# Mutating a minibinder against a DUF2202 protein

The target is a DUF2202 domain-containing protein from Thermococcaceae.

Target sequence: MDMVLQLIEKYNLTDPVEGKGIGEFSNPEIQALYNQLVARGEESEIEALKVGALIEEIDIKDLEEWLSKVDNEDIKIVFENLMEGSKNHLRAFTKVLANNYGVKYSPQVLSEEEYQSIVGN

Starting binder sequence: MSEERKELLRIGIEYAIAETLRVRDRIRDLDDGDDDEIEEALELAIKARRIMDRVIEKLEEEEQ

In silico complex, binder last:
Amino acid sequence: MDMVLQLIEKYNLTDPVEGKGIGEFSNPEIQALYNQLVARGEESEIEALKVGALIEEIDIKDLEEWLSKVDNEDIKIVFENLMEGSKNHLRAFTKVLANNYGVKYSPQVLSEEEYQSIVGN
Amino acid sequence: MSEERKELLRIGIEYAIAETLRVRDRIRDLDDGDDDEIEEALELAIKARRIMDRVIEKLEEEEQ
């Protein structure tokens, strides 16, 4: 329990602009997505790992779109670093699913070709 | 596996979802011509990524 709280305090990960707590969003579409994903992840460890992988797929797709629109080279470098981190996380979640639970993850956001180029299957 | 691993996964994923969706929410609200607001949203994304890094690091350590 308190390990995750220690991480939050160490990195100060709140929304400083709106002052909202964790998981509170003004956008109803984002709020609904958050609620749905959290509920799914509470069903089992396997589902939690799948939700983690799904979130990384969403990040990768969003970052690809944002990279195509951004003209600032310094911002592009940050987006590229974030995308590589999301790819690393996707590889980690899918590896745990396969090795610990015998579950083969199938991409839900990325194309099959793009997914295989990241995880190597 | 362990009860601690289950609790870490459940709570850590919840926080990672929240911070990831916070970034998506902030960037989707920005016009493409305002680089300063995009940089602020990216700083939030970097912080959120560090939480996920730590969750994964702990999951991989307990695997061994």

All structures and binding outcomes here are computed, and none rests on an experiment.

## D53E and R54Y

On the binder's second helix, D53 hydrogen-bonds to target H89 and R54 rests against target L7. The predicted consequence of D53E with R54Y is weakened binding. The mutant cannot be placed reliably, so contacts offer no explanation. The starting design remains the running best.

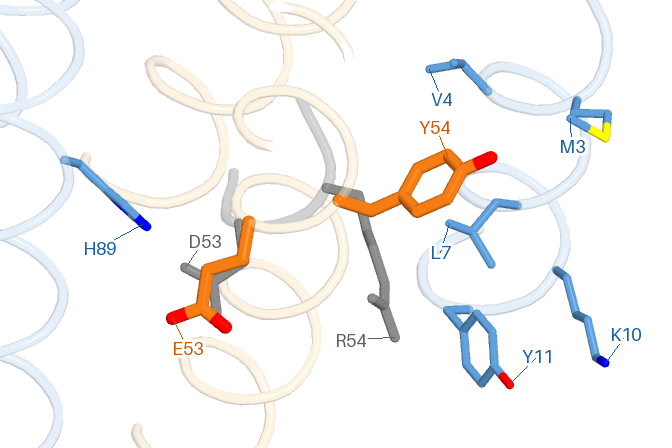
R54Y and D53E near target L7, Y11 and H89, with old side chains gray, new ones orange and target residues blue. Dashes in these pictures mark polar contacts in a single prediction; only those that persist from model to model count as bonds in the text.

## R54V and I56R

Binder R54 touches target L7, while I56 nestles against target H89, A92 and F93. Predicted affinity following R54V with I56R turns out far lower. No dependable pose emerges. A charge in place of the packed isoleucine is a plausible cause, but the two mutations cannot be separated.

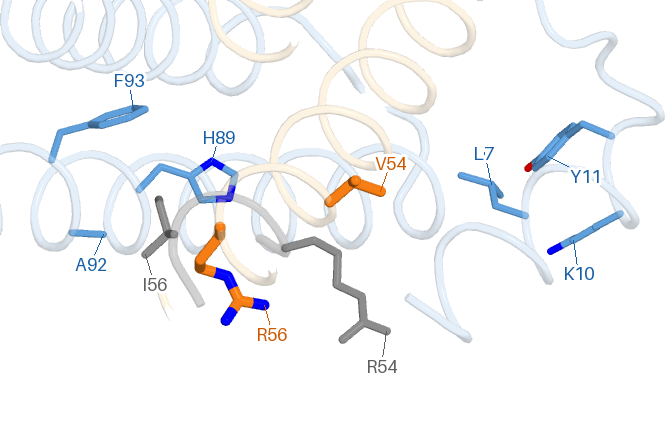
I56R and R54V with target L7, H89, A92 and F93.

## Y15D and I17K

On the binder's first helix, Y15 meets target I8 and I22, and I17 lies among target Y34, L37, V38, V51 and I55. With Y15D and I17K, modelled affinity is greatly diminished versus the running best. The pose is uncertain, but these largely nonpolar surfaces presumably cannot repay the cost of stripping water from charged groups.

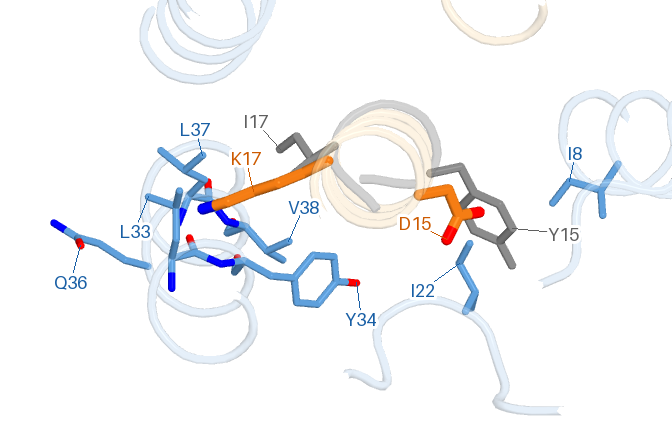
I17K and Y15D, overlaid on the earlier design's pose, near target I8, I22, Y34, L37 and V38.

## R22L and D53Q

Binder R22 hydrogen-bonds to the target backbone at G21 and E24 and leans on target F25, while binder D53 bonds to target H89. The R22L and D53Q mutant is predicted to bind the target far worse. It has no reliable placement. Leucine cannot make arginine's side-chain hydrogen bonds, which may matter, though D53Q could contribute too.

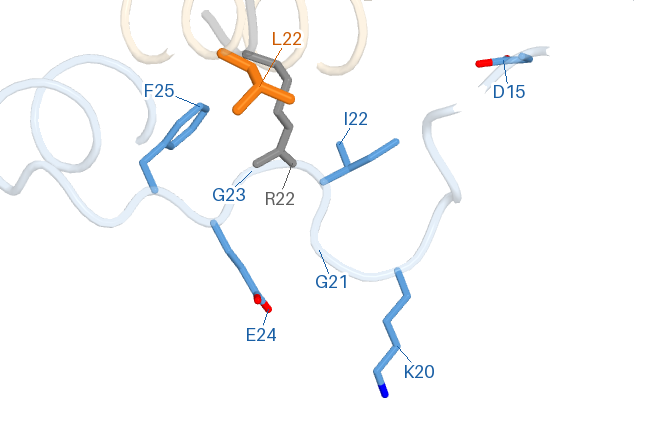
R22L beside target G21, E24 and F25.

## L42P

L42, in the binder's second helix, sits against target V78 and F79. The L42P mutant shows poorer predicted binding. Its position on the target is unresolved. Proline offers less nonpolar surface and lacks the backbone NH that a helix uses, so it may disturb both packing and fold.

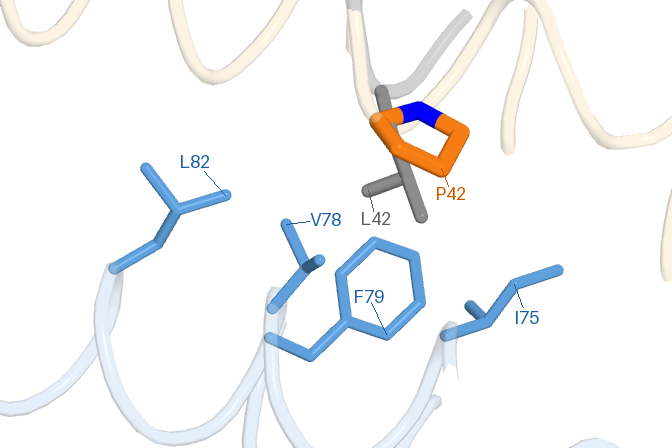
L42P with target I75, V78, F79 and L82.

## I13L

I13, on the binder's first helix, contacts target F93. The computed consequence of I13L is preserved binding. Leucine keeps that contact and reaches target A48, while binder I17 loses target V38. The two similarly sized hydrophobes seem interchangeable here, and the mutation is not kept.

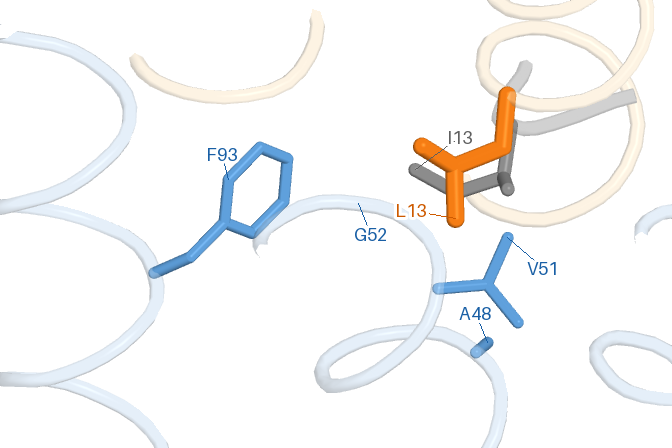
I13L among target A48, V51, G52 and F93.

## E14P and I38V

Binder E14 hydrogen-bonds to target Y34 and touches target V38, close to the like-charged target E42. Binder I38, on the second helix, meets target I75. Predicted affinity following E14P with I38V turns out higher, and this mutant becomes the running best.

Proline still touches target V38, and the new valine keeps target I75. Binder T20, L21 and I51 gain target D59, I55 and Y11, respectively. Relief of charge repulsion may outweigh the lost hydrogen bond, although neither mutation is tested alone.

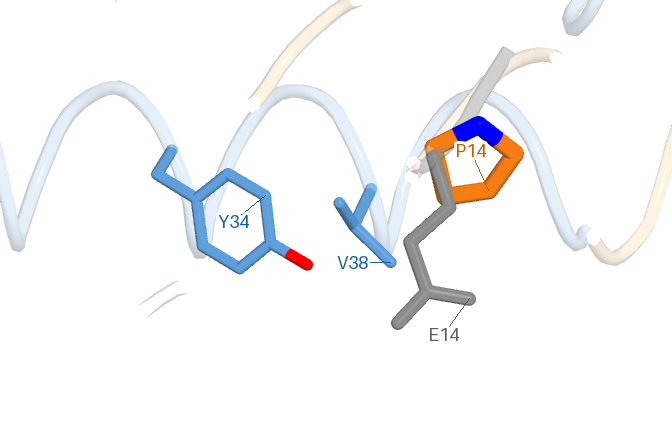
E14P beside target Y34 and V38.

## I27A

Late in the binder's first helix, I27 grazes target L63 and W66. With I27A, modelled affinity is diminished versus the running best. Alanine touches W66 but no longer reaches L63, and binder E19 and D32 come near target D15 and D71, respectively. Lost bulk and these acid pairs may both be costly.

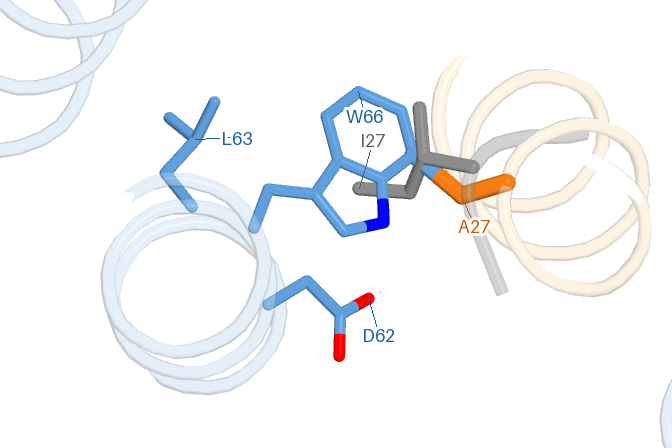
I27A with target D62, L63 and W66.

## I13L and L30A

In the running best, binder I13 touches target A48, and L30 in the binder's loop lies against target W66. The I13L and L30A mutant is expected to bind the target about equally and is not kept. L13 adds target F93 and A30 still meets W66. Binder D32 and V38 also reach that tryptophan, perhaps compensating for the smaller side chain.

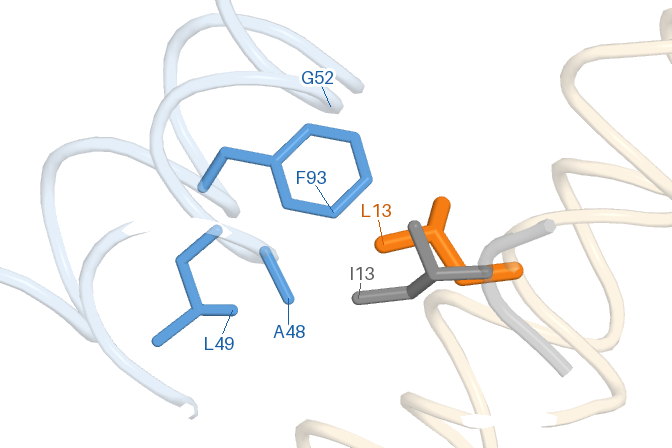
I13L near target A48, L49, G52 and F93.

## L21E and A45L

Binder L21 sits among target F25, L33, Y34 and I55, while binder A45 brushes target F79 and L82. The L21E and A45L mutant shows far poorer predicted binding. No trustworthy pose results. Glutamate probably suits the hydrophobic cluster badly, though crowding by the larger residue at position 45 is also possible.

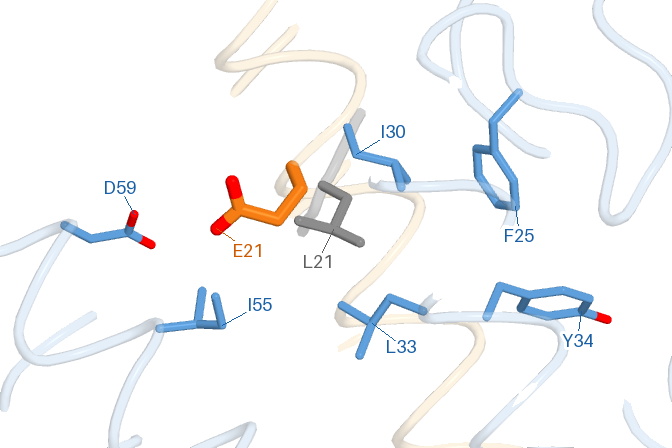
L21E among target F25, L33, Y34 and I55.

## A18G

A18, midway along the binder's first helix, touches target Y34. The predicted consequence of A18G is preserved binding, and the running best stands. Glycine only skims target F25 and Y34. A new salt bridge from binder R28 to target E29 may help offset contacts lost with target L7 and Y11.

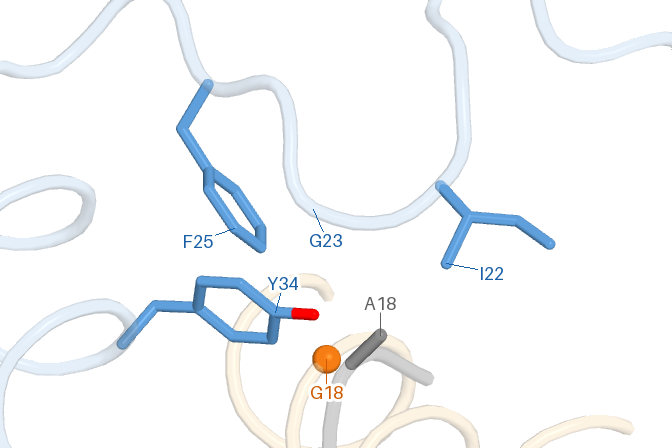
A18G beside target I22, G23, F25 and Y34.

## I13Q and R26H

Binder I13 rests on target A48, whereas binder R26 has no steady partner on the target. Computed affinity following I13Q with R26H turns out far lower. Q13 touches target A48 and V51 and hydrogen-bonds to the A48 backbone, and H26 makes no lasting contact. Burying a polar amide may cost more than that bond returns, although an indirect effect of R26H is not excluded.

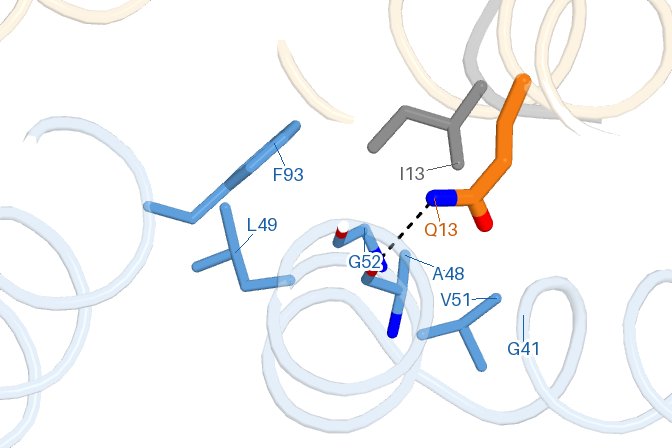
I13Q with target A48, V51, G52 and F93.

## L21K

Binder L21 occupies the cluster of target F25, L33, Y34 and I55. With L21K, predicted affinity is diminished versus the running best. The pose shifts, leaving lysine against target I30 and L33. Binder I17 loses target Y34 and V51, and binder T20 loses target I55. Taken with the mutant carrying L21E, this suggests that the site disfavors either charge.

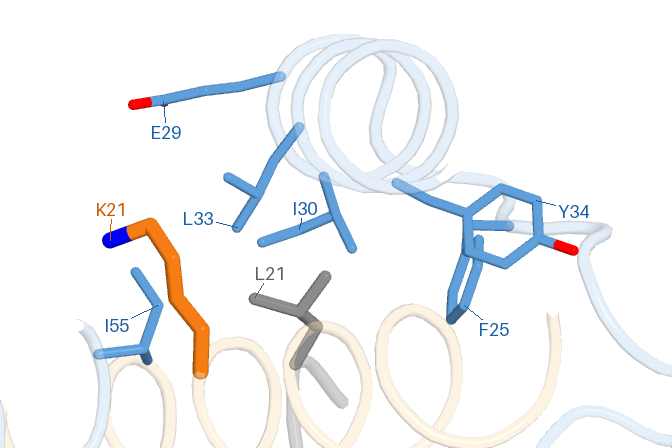
L21K near target F25, I30, L33, Y34 and I55.

## K6Y and I51Y

Binder K6 lightly touches target E45, and binder I51 lies against target Y11. The K6Y and I51Y mutant is predicted to bind the target about equally, and neither mutation is kept. Y6 finds no steady partner and Y51 only grazes target D15, while binder R10 gains a hydrogen bond to the backbone of target E42. Both mutated positions appear peripheral.

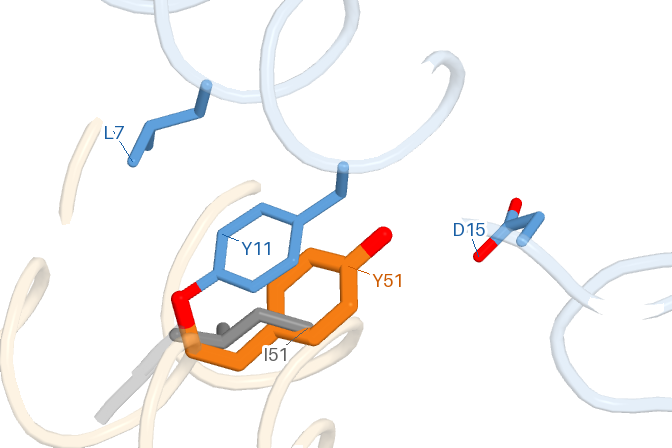
I51Y with target L7, Y11 and D15.

## T20I

T20, on the binder's first helix, contacts target I55 and D59. The T20I mutant shows better predicted binding and becomes the running best. Isoleucine keeps the same partners. Replacing the hydroxyl with more hydrocarbon probably improves the fit against target I55, and here the gain belongs to a single mutation.

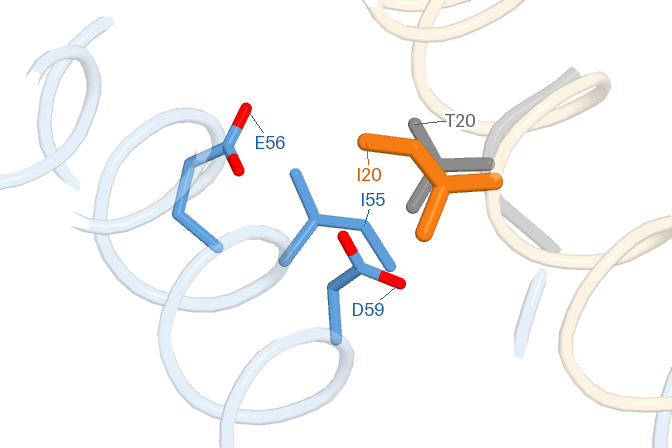
T20I beside target I55, E56 and D59.

## I13L and E63S

Binder I13 now touches target A48 and F93, while E63, near the binder's C terminus, has no steady contact. The computed consequence of I13L with E63S is strengthened binding, and both mutations carry forward.

L13 adds target G52, S63 brushes target V96 and N100, and binder L9 gains target A48. Since I13L makes little difference in earlier mutants, the gain may come from E63S or from leucine fitting better in a background that includes I20.

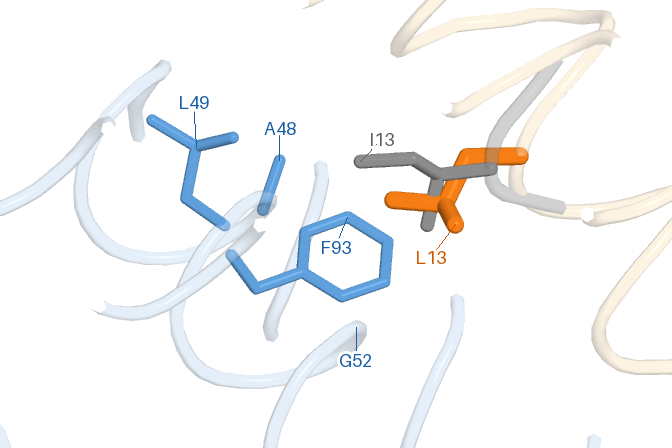
I13L among target A48, L49, G52 and F93.

## A18G and I46T

Binder A18 meets target Y34, and I46 on the binder's second helix just reaches target L82. Predicted affinity following A18G with I46T turns out higher, making this the running best.

Both new residues touch the target only lightly. Farther off, binder L30 gains a backbone hydrogen bond to target W66, and binder D32 bonds to the backbone of target N72. A small adjustment in how the loop sits may be responsible. A18G alone is neutral in an earlier background, so neither mutation can take sole credit.

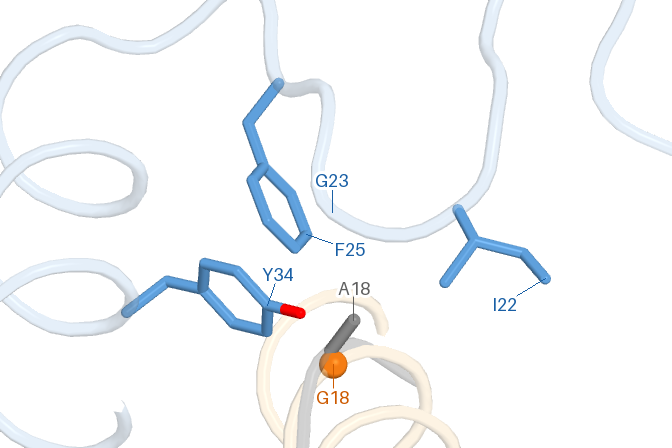
A18G near target I22, G23, F25 and Y34.

## K6F and V38L

Binder K6 skims target E45, and binder V38 rests on target I75. With K6F and V38L, modelled affinity is greatly diminished versus the running best. F6 has no steady partner, while L38 adds target F79. Binder R24 loses target I30, binder I27 loses target L63, and the bond from binder L30 to target W66 disappears.

Because an earlier mutant tolerates an aromatic residue at position 6, one possibility is that leucine displaces the loop region. The paired mutations leave this unproven.

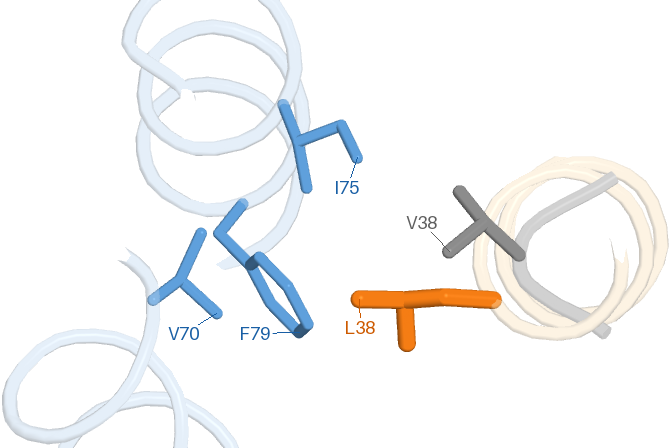
Binder V38L with target V70, I75 and F79.

## The final design

The overall best carries I13L, E14P, A18G, T20I, I38V, I46T and E63S, and is predicted to bind far better than the starting design.

Final binder sequence: MSEERKELLRIGLPYAIGEILRVRDRIRDLDDGDDDEVEEALELATKARRIMDRVIEKLEEESQ

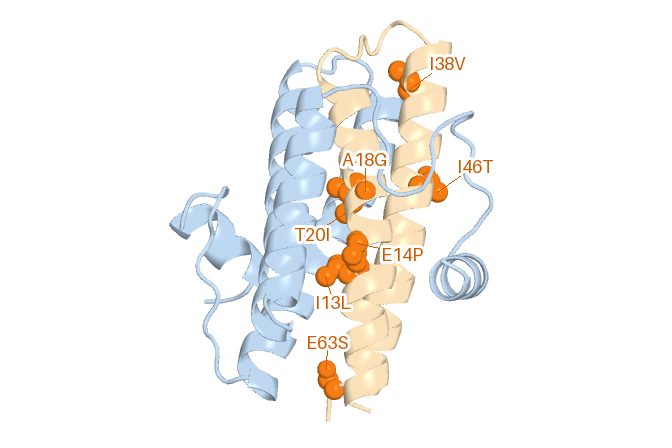
The final complex, with the target pale blue, the binder pale orange and side chains that differ from the start as orange spheres.

## What this target wants from a binder

The predictions favor a hydrophobic face on the binder's first helix. Position 13 takes leucine or isoleucine against target A48 and F93. Binder I17 and I20 cover target I55, with isoleucine preferred to threonine at 20, and binder L21 fills the site at target F25, L33 and Y34. At position 27, isoleucine does better than alanine beside target L63 and W66.

On the second helix, the favored design sets valine at 38 against target I75 and leucine at 42 against target V78 and F79. Nonpolar binder M52, I56 and L59 gather around target F93.

Polar contacts border this core. Binder R22 bonds to the target backbone at G21 and E24, binder R24 and R28 form salt bridges with target D62 and E29, and binder D53 bonds to target H89. The binder's loop adds hydrogen bonds to target W66, D71 and N72.

The predictions disfavor charge at binder position 21 and proline at 42, although proline is accepted at 14. Paired mutations argue more tentatively against polar or charged residues at 13, 15, 17 and 56, loss of R22, leucine at 38, and an acid at 14 near target E42.